# Side-chain swaps in a nanobody against an ACT domain-containing protein

A phenylalanine on a β-strand of the target, an ACT domain-containing protein from Bacillota, marked the site studied here: in the starting model, the nanobody (VHH) binder met its ring with framework and all three complementarity-determining regions (CDRs).

Target sequence: MFVNQIAVFLENSKGRLKECASVISNAGVDVVSMSIADTKDFGILRAITRDNAKAMKALKEAGFIVSSNDLIGALVEDRPGGLTEVLSTLDTAGIGIEYMYSFANIDAQNALILLKVDNEQLAIKVLKESGAKLVENKII

Starting nanobody: QVQLVESGGGLVQPGRSLRLSCAASGYKLSDELNAWYRQAPGKQRELVASIFVEDYTSYADSVKGRFTISRDNGKNTVYLQMNSLKPEDTAVYYCNVPELGYWGQGTQVTVSS

Co-folded model of the target and the binder:
């Protein structure tokens, strides 16, 4: 039901993102998705990898401040309307989406939707009741 | 739909303490980045403190050792404990969620004799 995401606090200096990416790569861990929220005061790297525990260990050993959080993982048919059905289910239940990722074609018939929401337990309940398949990090 | 409501400001004498609260609704504070900013009259808004993970915090040099940011996830609330207050700490204090761009309305802190 949850996919784990890494969050890395980056000082706003040149080269810190490259250094972070190199640490993950040198640990032999593939990055599935990466994004950065960069303000004048902060940088936050969010990443999904094929082995978050190994990546986090390497990053901590290199002196980075690292956390992780869970995202709801839902499989939807990779067709027009598949994502809209998930969004409509959450909206009808009054659940806010803080952010989301989608990955097309994780297999021949399905897309993966990753969701950070404001009410995780209700979101899981209503998605299951709608017939959505909820997944764990190992599918990525 | 996110609301951030600051409280706990007021008028205090130098050397005293205040505790600011920022209650969040429509947003779960969990292990996300949260920050306090302040704006003194005639000055630009400046970062005061931030909290990223349960024990990782950062502070402006001018408040280091005197201010403590903390978070209570059960109450969905961020705090700023302000000790040894100085007249230079006089400002409107704002709670902020940097990644989402949400700001509270601010709470006034005035430190004077």
């Amino acid at each position: 039901m949850f996919v784990n995401q890494i969050a890395v606090f980056l000082e706003n200096s040149k080269g810190r993102l490259k250094e972070c990416a190199s640490v993950i790569s040198n640990a032999g861990v593939d990055v599935v998705s990466m994004s950065i929220a960069d303000t004048k005061d902060f940088g936050i790297l969010r990443a999904i990898t094929r082995d978050n525990a190994k990546a986090m260990k390497a990053l901590k050993e290199a002196g980075f401040i690292v956390s992780s959080n869970d995202l709801i993982g839902a499989l939807v048919e990779d067709r027009p309307g598949g994502l809209t059905e998930v969004l409509s289910t959450l909206d009808t239940a009054g659940i806010g989406i803080e952010y989301m990722y989608s990955f097309a074609n994780i297999d021949a018939q399905n897309a993966l939707i990753l969701l950070k929401v404001d009410n995780e337990q209700l979101a899981i309940k209503v998605l299951k009741e709608s017939g959505a398949k909820l997944v764990e990090n190992k599918i990525i | 739909q996110v609301q951030l409501v600051e409280s706990g400001g007021g008028l205090v004498q130098p050397g005293r303490s205040l505790r600011l609260s920022c209650a969040a609704s429509g947003y779960k504070l969990s292990d996300e980045l949260n920050a306090w900013y302040r704006q003194a009259p005639g000055k630009q808004r400046e970062l005061v403190a931030s909290i990223f993970v349960e024990d990782y915090t950062s502070y402006a040099d001018s408040v280091k050792g005197r201010f403590t940011i903390s978070r209570d996830n059960g109450k969905n609330t961020v705090y700023l404990q302000m000790n040894s207050l100085k007249p230079e700490d006089t400002a409107v204090y704002y709670c902020n969620v940097p990644e989402l761009g949400y700001w509270g309305q601010g709470t006034q802190v005035t430190v004077s004799s």

That residue, target Phe42, belonged to a nonpolar surface that included Ala7, Phe9, Ile44 and Ile65. The site also held the charged Asp41, Arg46, Glu98 and Lys116. All structures were computer models, and all effects on binding were predicted from them, not measured.

At each step, a script applied one or more swaps to the template, meaning the best design so far. Residues are numbered sequentially along each chain, not by an antibody scheme.

## Step 1: Tyr27Leu + Phe52His

Binder Tyr27 (CDR1) lay against target Glu98, and Phe52 (CDR2) against target Ala7, Phe9, Ile44 and Ile65. After Tyr27Leu + Phe52His, the binder showed a large loss in predicted affinity relative to the template. No reliable complex emerged, and the template was kept. A polar imidazole may have suited the nonpolar patch poorly, but neither swap was tested alone.

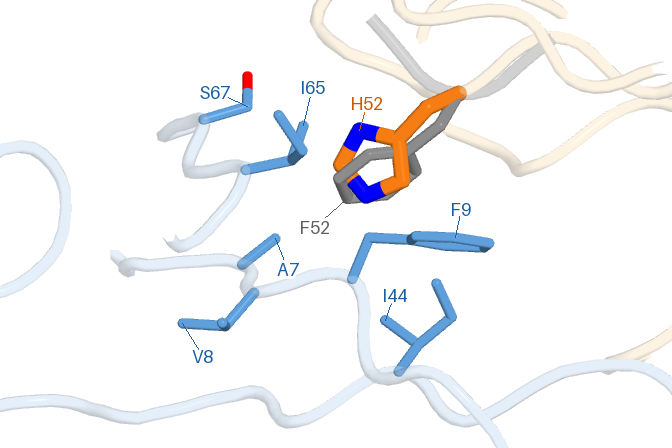
Phe52His overlaid on the template's pose near target Ala7, Phe9, Ile44 and Ile65, with the old side chain gray, the new one orange and target residues blue. Here and below, any dashes link polar atoms that lie close in one sampled model; only those that persist from model to model count as bonds in the text.

## Step 2: Gly26Ala + Tyr56Leu

Binder Gly26 (CDR1) only grazed target Asp118, while Tyr56 (CDR2) rested on target Phe9 and Ile65. In the presence of Gly26Ala + Tyr56Leu, modelled binding appeared greatly diminished. The variant could not be placed with confidence and was dropped. Losing either glycine's backbone freedom or tyrosine's flat ring could have been responsible.

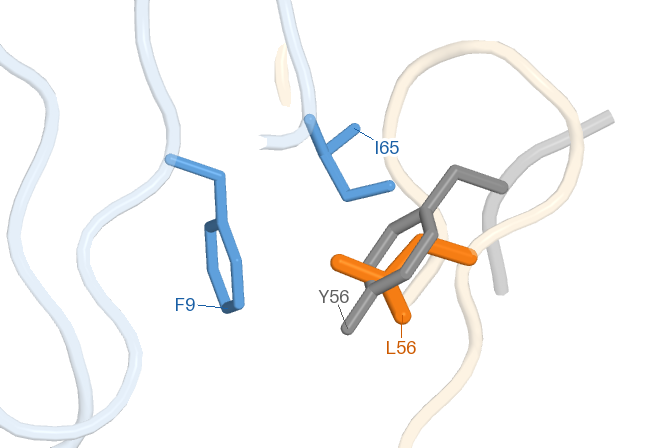
Tyr56Leu beside target Phe9 and Ile65.

## Step 3: Tyr56Leu + Glu99Met

This step paired Tyr56Leu, over target Phe9 and Ile65, with Glu99Met in CDR3, where the glutamate touched target Ala37 and Ile44 and formed a salt bridge with Arg46. The prediction was that binding went down, so the template stood. The new contacts were uncertain. Methionine cannot form a salt bridge, though that cost could not be separated from the leucine's.

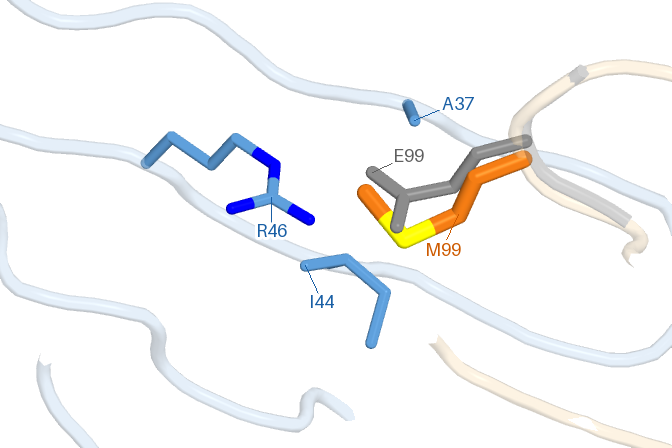
Glu99Met overlaid on the template's pose, with target Ala37, Ile44 and Arg46.

## Step 4: Gly26Pro + Leu33Ile

In the binder's CDR1, Gly26 brushed target Asp118, and Leu33 sat against target Phe42 and Ile44. By prediction, Gly26Pro + Leu33Ile left the binder holding the target less tightly, and the pair was discarded. No dependable pose showed why. Proline restricts the backbone and isoleucine branches close to it, so either might have distorted the loop.

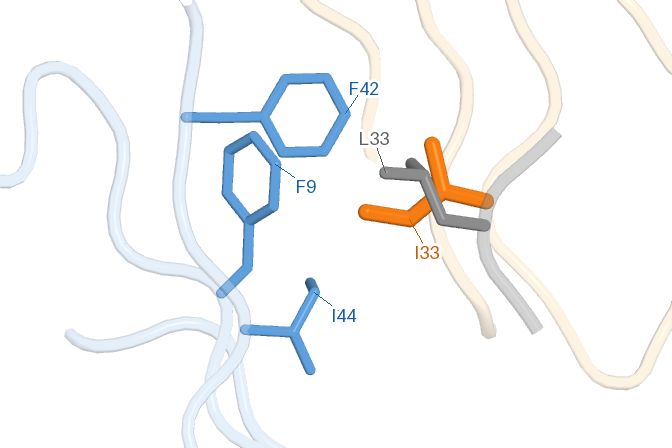
Leu33Ile with target Phe9, Phe42 and Ile44.

## Step 5: Ala35Val + Glu99Tyr

Binder Ala35 (CDR1) just reached target Phe42, and Glu99 paired with target Arg46 alongside Ala37 and Ile44. After Ala35Val + Glu99Tyr, computed affinity fell far below that of the template, which was retained. The variant had no well-defined placement. Both swaps added bulk and one removed a charge, so crowding and a lost salt bridge were both plausible causes.

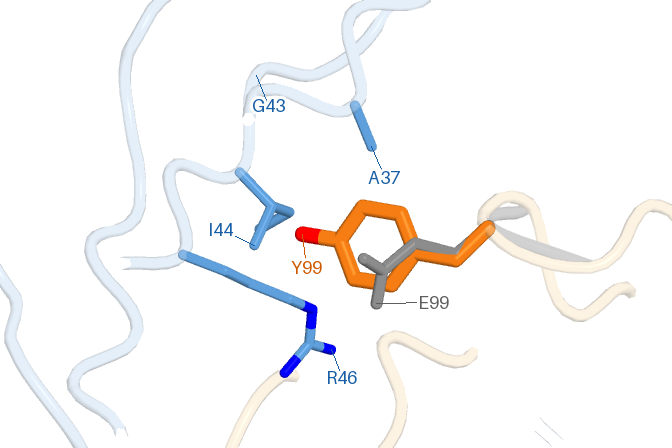
Glu99Tyr superimposed on the template's pose, with target Ala37, Ile44 and Arg46.

## Step 6: Phe52Asn

Phe52Asn removed the binder ring that covered target Ala7, Phe9, Ile44 and Ile65. With this swap present, predicted binding appeared sharply diminished. No convincing complex formed, and the template stayed. A small polar amide probably could not replace the hydrophobic contact that phenylalanine supplied.

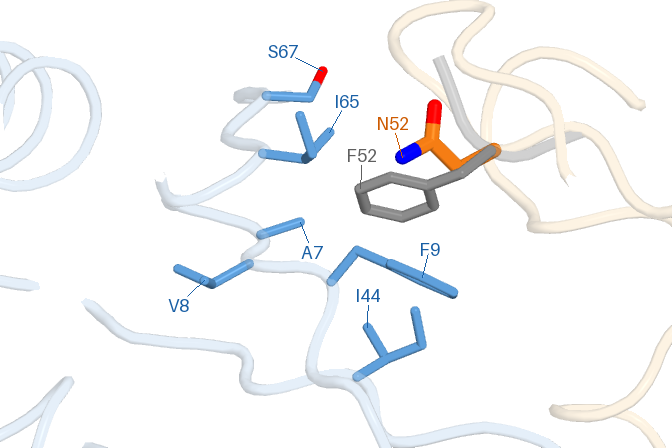
Phe52Asn overlaid on the template's pose, with target Ala7, Phe9, Ile44 and Ile65.

## Step 7: Tyr27Arg

Binder Tyr27 leaned on target Glu98. For Tyr27Arg, predicted binding was about flat, and the swap was not adopted. The arginine made a salt bridge with target Glu98 and a hydrogen bond to the backbone of Val117, but came near the like charge of Lys116. Elsewhere, binder Glu32 lost its salt bridge to target Arg46, and binder Phe52 and Glu99 left target Ala7 and Ala37, respectively. Gains and losses seem to have cancelled.

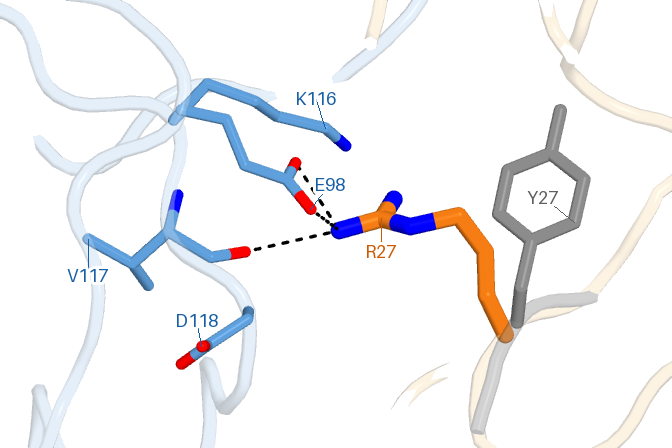
Tyr27Arg with target Glu98, Lys116 and Val117, the template overlaid on the variant's pose.

## Step 8: Phe52Arg

Phe52Arg put a charge where the binder's ring met target Ala7, Phe9, Ile44 and Ile65. It was expected to leave the binder attached far less tightly, and was rejected. Although no pose could be trusted, a likely reason was the cost of stripping water from a guanidinium group against nonpolar side chains.

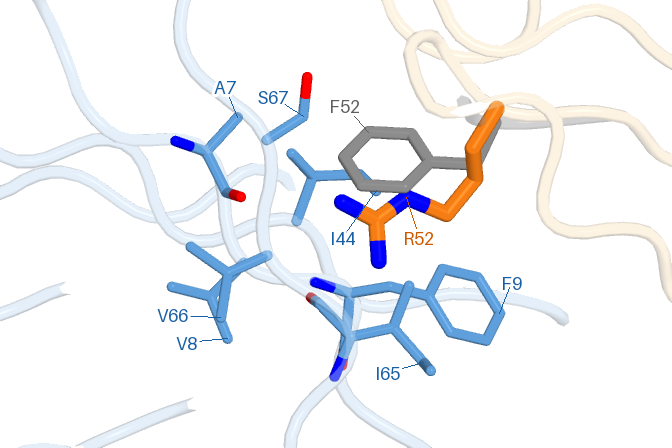
Phe52Arg superimposed on the template's pose, with target Ala7, Phe9, Ile44 and Ile65.

## Step 9: Leu100Trp

Binder Leu100 (CDR3) made only marginal contact with target Glu98. After Leu100Trp, the binder showed a gain in predicted affinity and became the new template. The indole lay against target Arg46, Tyr99 and Tyr101. Binder Tyr27 also reached target Tyr99, while the backbone of binder Lys28 hydrogen-bonded to target Glu98, and binder Tyr102 to that glutamate's backbone. The larger ring probably reached surface that leucine could not, helping its neighbours settle.

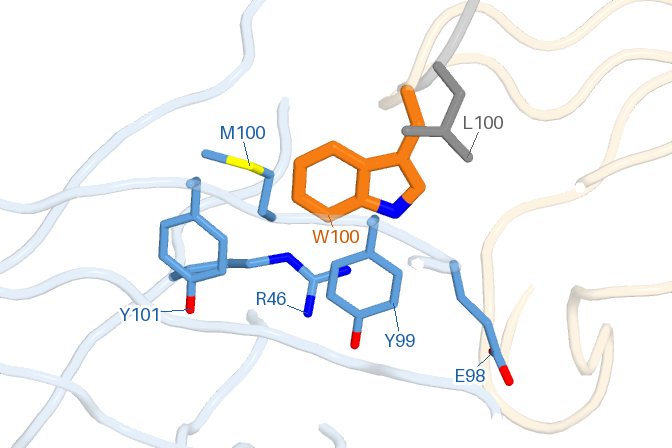
Leu100Trp with target Arg46, Glu98, Tyr99 and Tyr101.

## Step 10: Tyr56His

Binder Tyr56 still rested on target Phe9 and Ile65. In the presence of Tyr56His, modelled binding appeared essentially unaffected, and the template was unchanged. Histidine kept the same partners, suggesting that a smaller flat ring sufficed here.

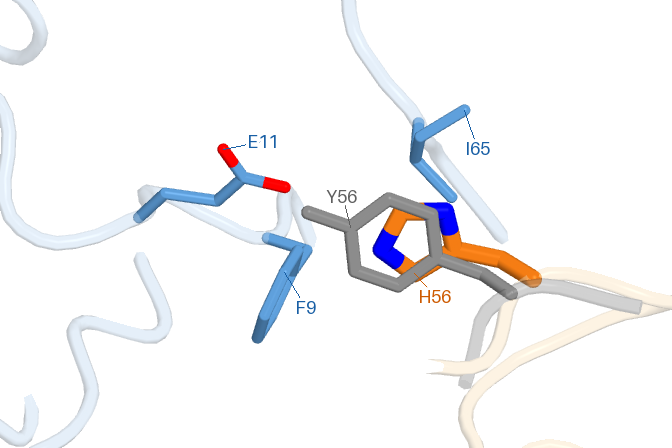
Tyr56His with target Phe9, Glu11 and Ile65.

## Step 11: Lys28Thr + Tyr56His

Binder Lys28 (CDR1) hydrogen-bonded through its backbone to target Glu98, and Tyr56 touched target Phe9 and Ile65. For Lys28Thr + Tyr56His, the prediction was that binding went up, and both swaps entered the template. Threonine kept the backbone bond and added a side-chain hydrogen bond to target Glu98, while histidine preserved the ring contacts. Because Tyr56His alone had been neutral, the gain probably came from threonine and its hydroxyl.

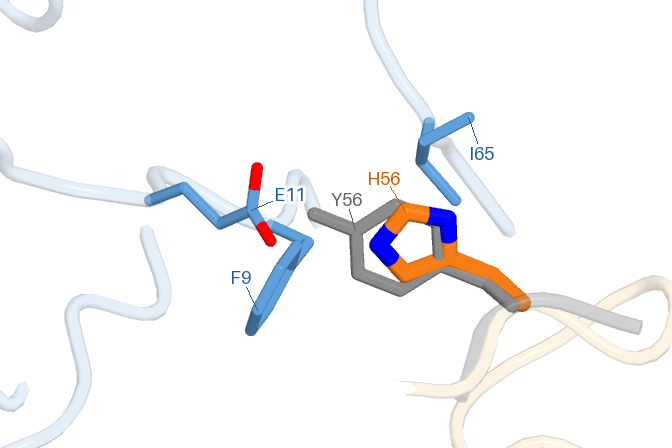
The Tyr56His swap of this pair, with target Phe9, Glu11 and Ile65.

## Step 12: Phe52Tyr + Val53Tyr

In the binder's CDR2, Phe52 now contacted target Phe9, Ile44 and Ile65, and Val53 met target Ser67. According to the prediction, Phe52Tyr + Val53Tyr left the binder gripping much less tightly. The pair gave no credible arrangement and was set aside. A buried hydroxyl at position 52 or excess bulk at 53 could have been the cause.

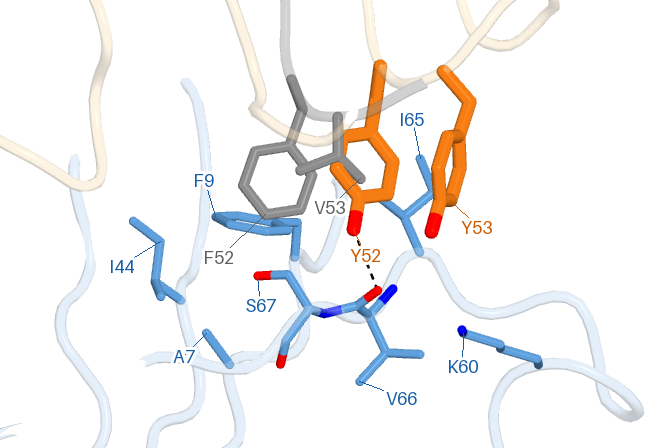
Phe52Tyr + Val53Tyr with target Phe9, Ile44, Ile65 and Ser67.

## Step 13: Glu32Val + Val53Gly

Binder Glu32 (CDR1) formed a salt bridge with target Arg46, and Val53 touched target Ser67. After Glu32Val + Val53Gly, the binder gained computed affinity over the template, and both swaps were carried forward.

The new residues scarcely reached those partners. Instead, binder Asp31 gained a backbone hydrogen bond to target Arg46 and contact with Asn69, and binder Thr28 met target Lys116. Binder Glu99 and Trp100 stopped packing against target Arg46, and binder Tyr102 lost its hydrogen bond. Smaller side chains may have let the binder reseat, but neither swap could be credited individually.

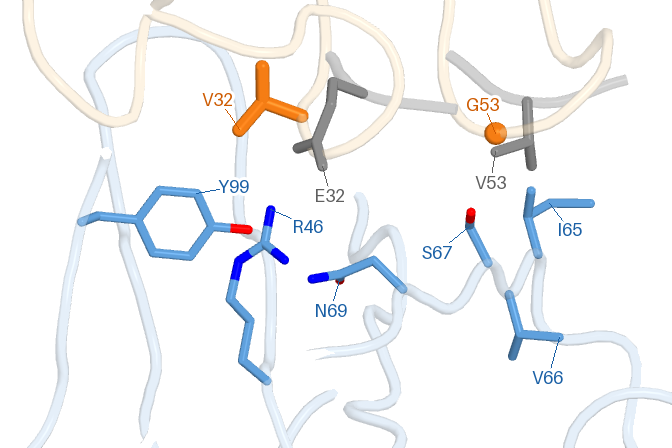
Glu32Val + Val53Gly with target Arg46, Ser67 and Asn69.

## Step 14: Leu33Met + Gly53Leu

Binder Leu33 nestled among target Phe9, Phe42 and Ile44, and Gly53 skimmed target Ser67. With Leu33Met + Gly53Leu present, predicted binding appeared greatly diminished, so the template remained. Methionine kept the same partners and the new leucine pressed on target Ser67. However, binder Ala35 and Ser50 lost contact with target Phe42, and binder Asp31 with target Asn69. Either longer side chain may have pushed the binder out of its seat.

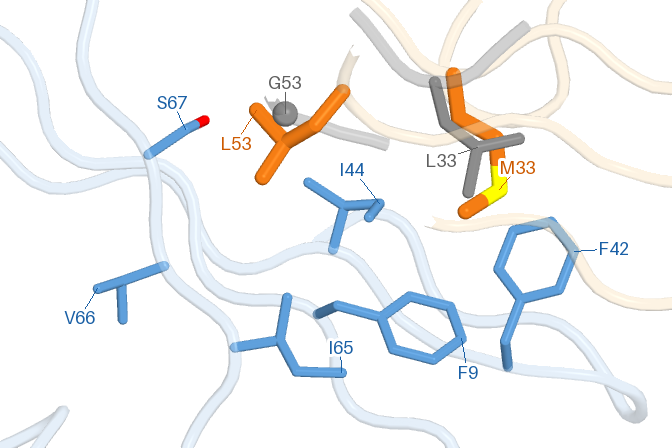
Leu33Met + Gly53Leu with target Phe9, Phe42, Ile44 and Ser67.

## Step 15: Leu33Phe

Leu33Phe changed only the binder leucine lying against target Phe9, Phe42 and Ile44. Predicted binding was down steeply, and leucine was kept. The variant's position could not be established. Since both residues are hydrophobic, the likelier problem was fitting a larger, rigid ring into this space.

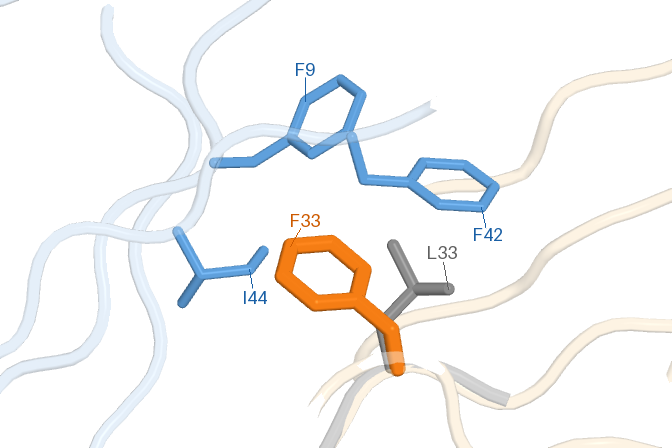
Leu33Phe overlaid on the template's pose, with target Phe9, Phe42 and Ile44.

## Step 16: Gly53Ser + Pro98Asn

Binder Gly53 lightly touched target Ser67, and Pro98 (CDR3) lay against target Phe42. Gly53Ser + Pro98Asn was predicted to leave the binder far more loosely bound, and was not retained. The modelled complex was unreliable. Asparagine may have forfeited proline's nonpolar contact and loop rigidity, although the serine could also have contributed.

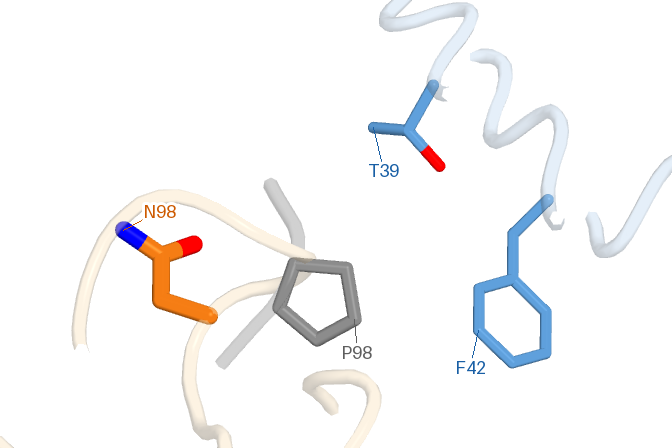
Pro98Asn superimposed on the template's pose, with target Thr39 and Phe42.

## Step 17: Tyr27Arg

In this template, binder Tyr27 rested on target Tyr99. After Tyr27Arg, the binder showed a loss in predicted affinity, and tyrosine stayed. Arginine touched target Glu98 without the salt bridge of step 7, and binder Asp31 came near that same negative charge. Binder Thr28, Ala35 and Glu99 lost contact with target Lys116, Phe42 and Ala37, respectively. The swap had disturbed other contacts in step 7 too, but here apparently gained too little to compensate.

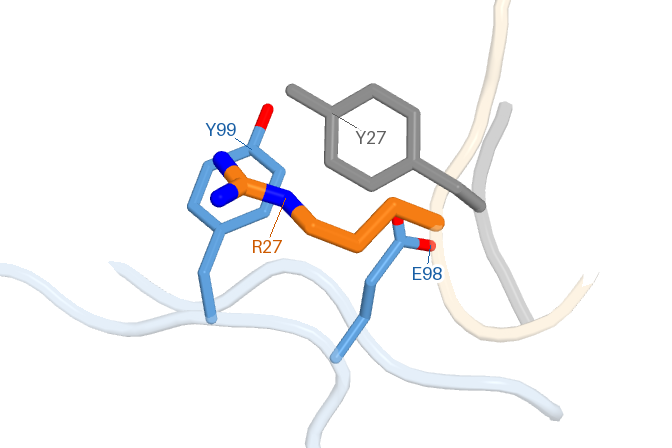
Tyr27Arg with target Glu98 and Tyr99.

## Lys28Thr + Glu32Val + Val53Gly + Tyr56His + Leu100Trp

The best design overall was the template from step 13: QVQLVESGGGLVQPGRSLRLSCAASGYTLSDVLNAWYRQAPGKQRELVASIFGEDHTSYADSVKGRFTISRDNGKNTVYLQMNSLKPEDTAVYYCNVPEWGYWGQGTQVTVSS

It was predicted to bind far better than the starting nanobody, with moderate confidence in the modelled interface.

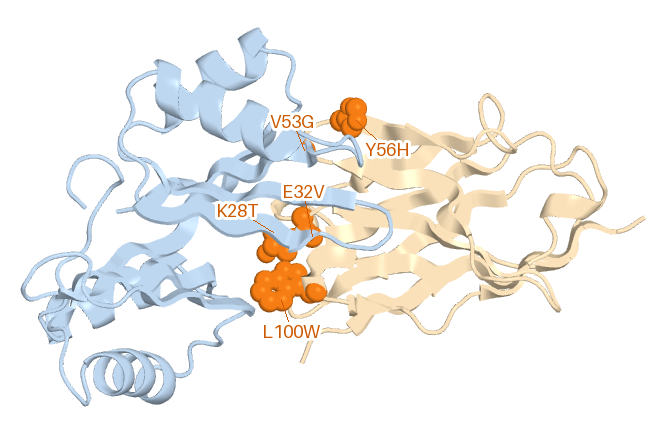
The whole final complex, with the target pale blue, the binder pale orange and side chains that differ from the start as orange spheres.

## What the predictions favored

The predictions favored closely fitted cover for the target's nonpolar strands. Binder Phe52 spanned the patch around target Phe9, Ile44 and Ile65, while binder Leu33, Ala35, Leu47, Ser50 and Pro98 surrounded target Phe42. Phenylalanine was preferred at 52 and leucine at 33, whereas tyrosine or histidine served at 56.

Polar contacts completed the interface. Binder Thr28 offered a hydroxyl to target Glu98, Tyr37 hydrogen-bonded to target Asp41, and the binder's acidic Asp31 and Glu99 paired with target Lys116 and Arg46, respectively. Binder Tyr27 lay on target Tyr99. Tryptophan was favored over leucine at 100, although it was no longer a main contact in the final model, and Val32 and Gly53 were favored as a pair.

The clearest things to avoid in the binder were asparagine or arginine at 52, phenylalanine at 33 and, in the final setting, arginine at 27. Evidence from paired swaps, which was less certain, also argued against bulk at 53 and against replacing Gly26, Pro98 or Glu99.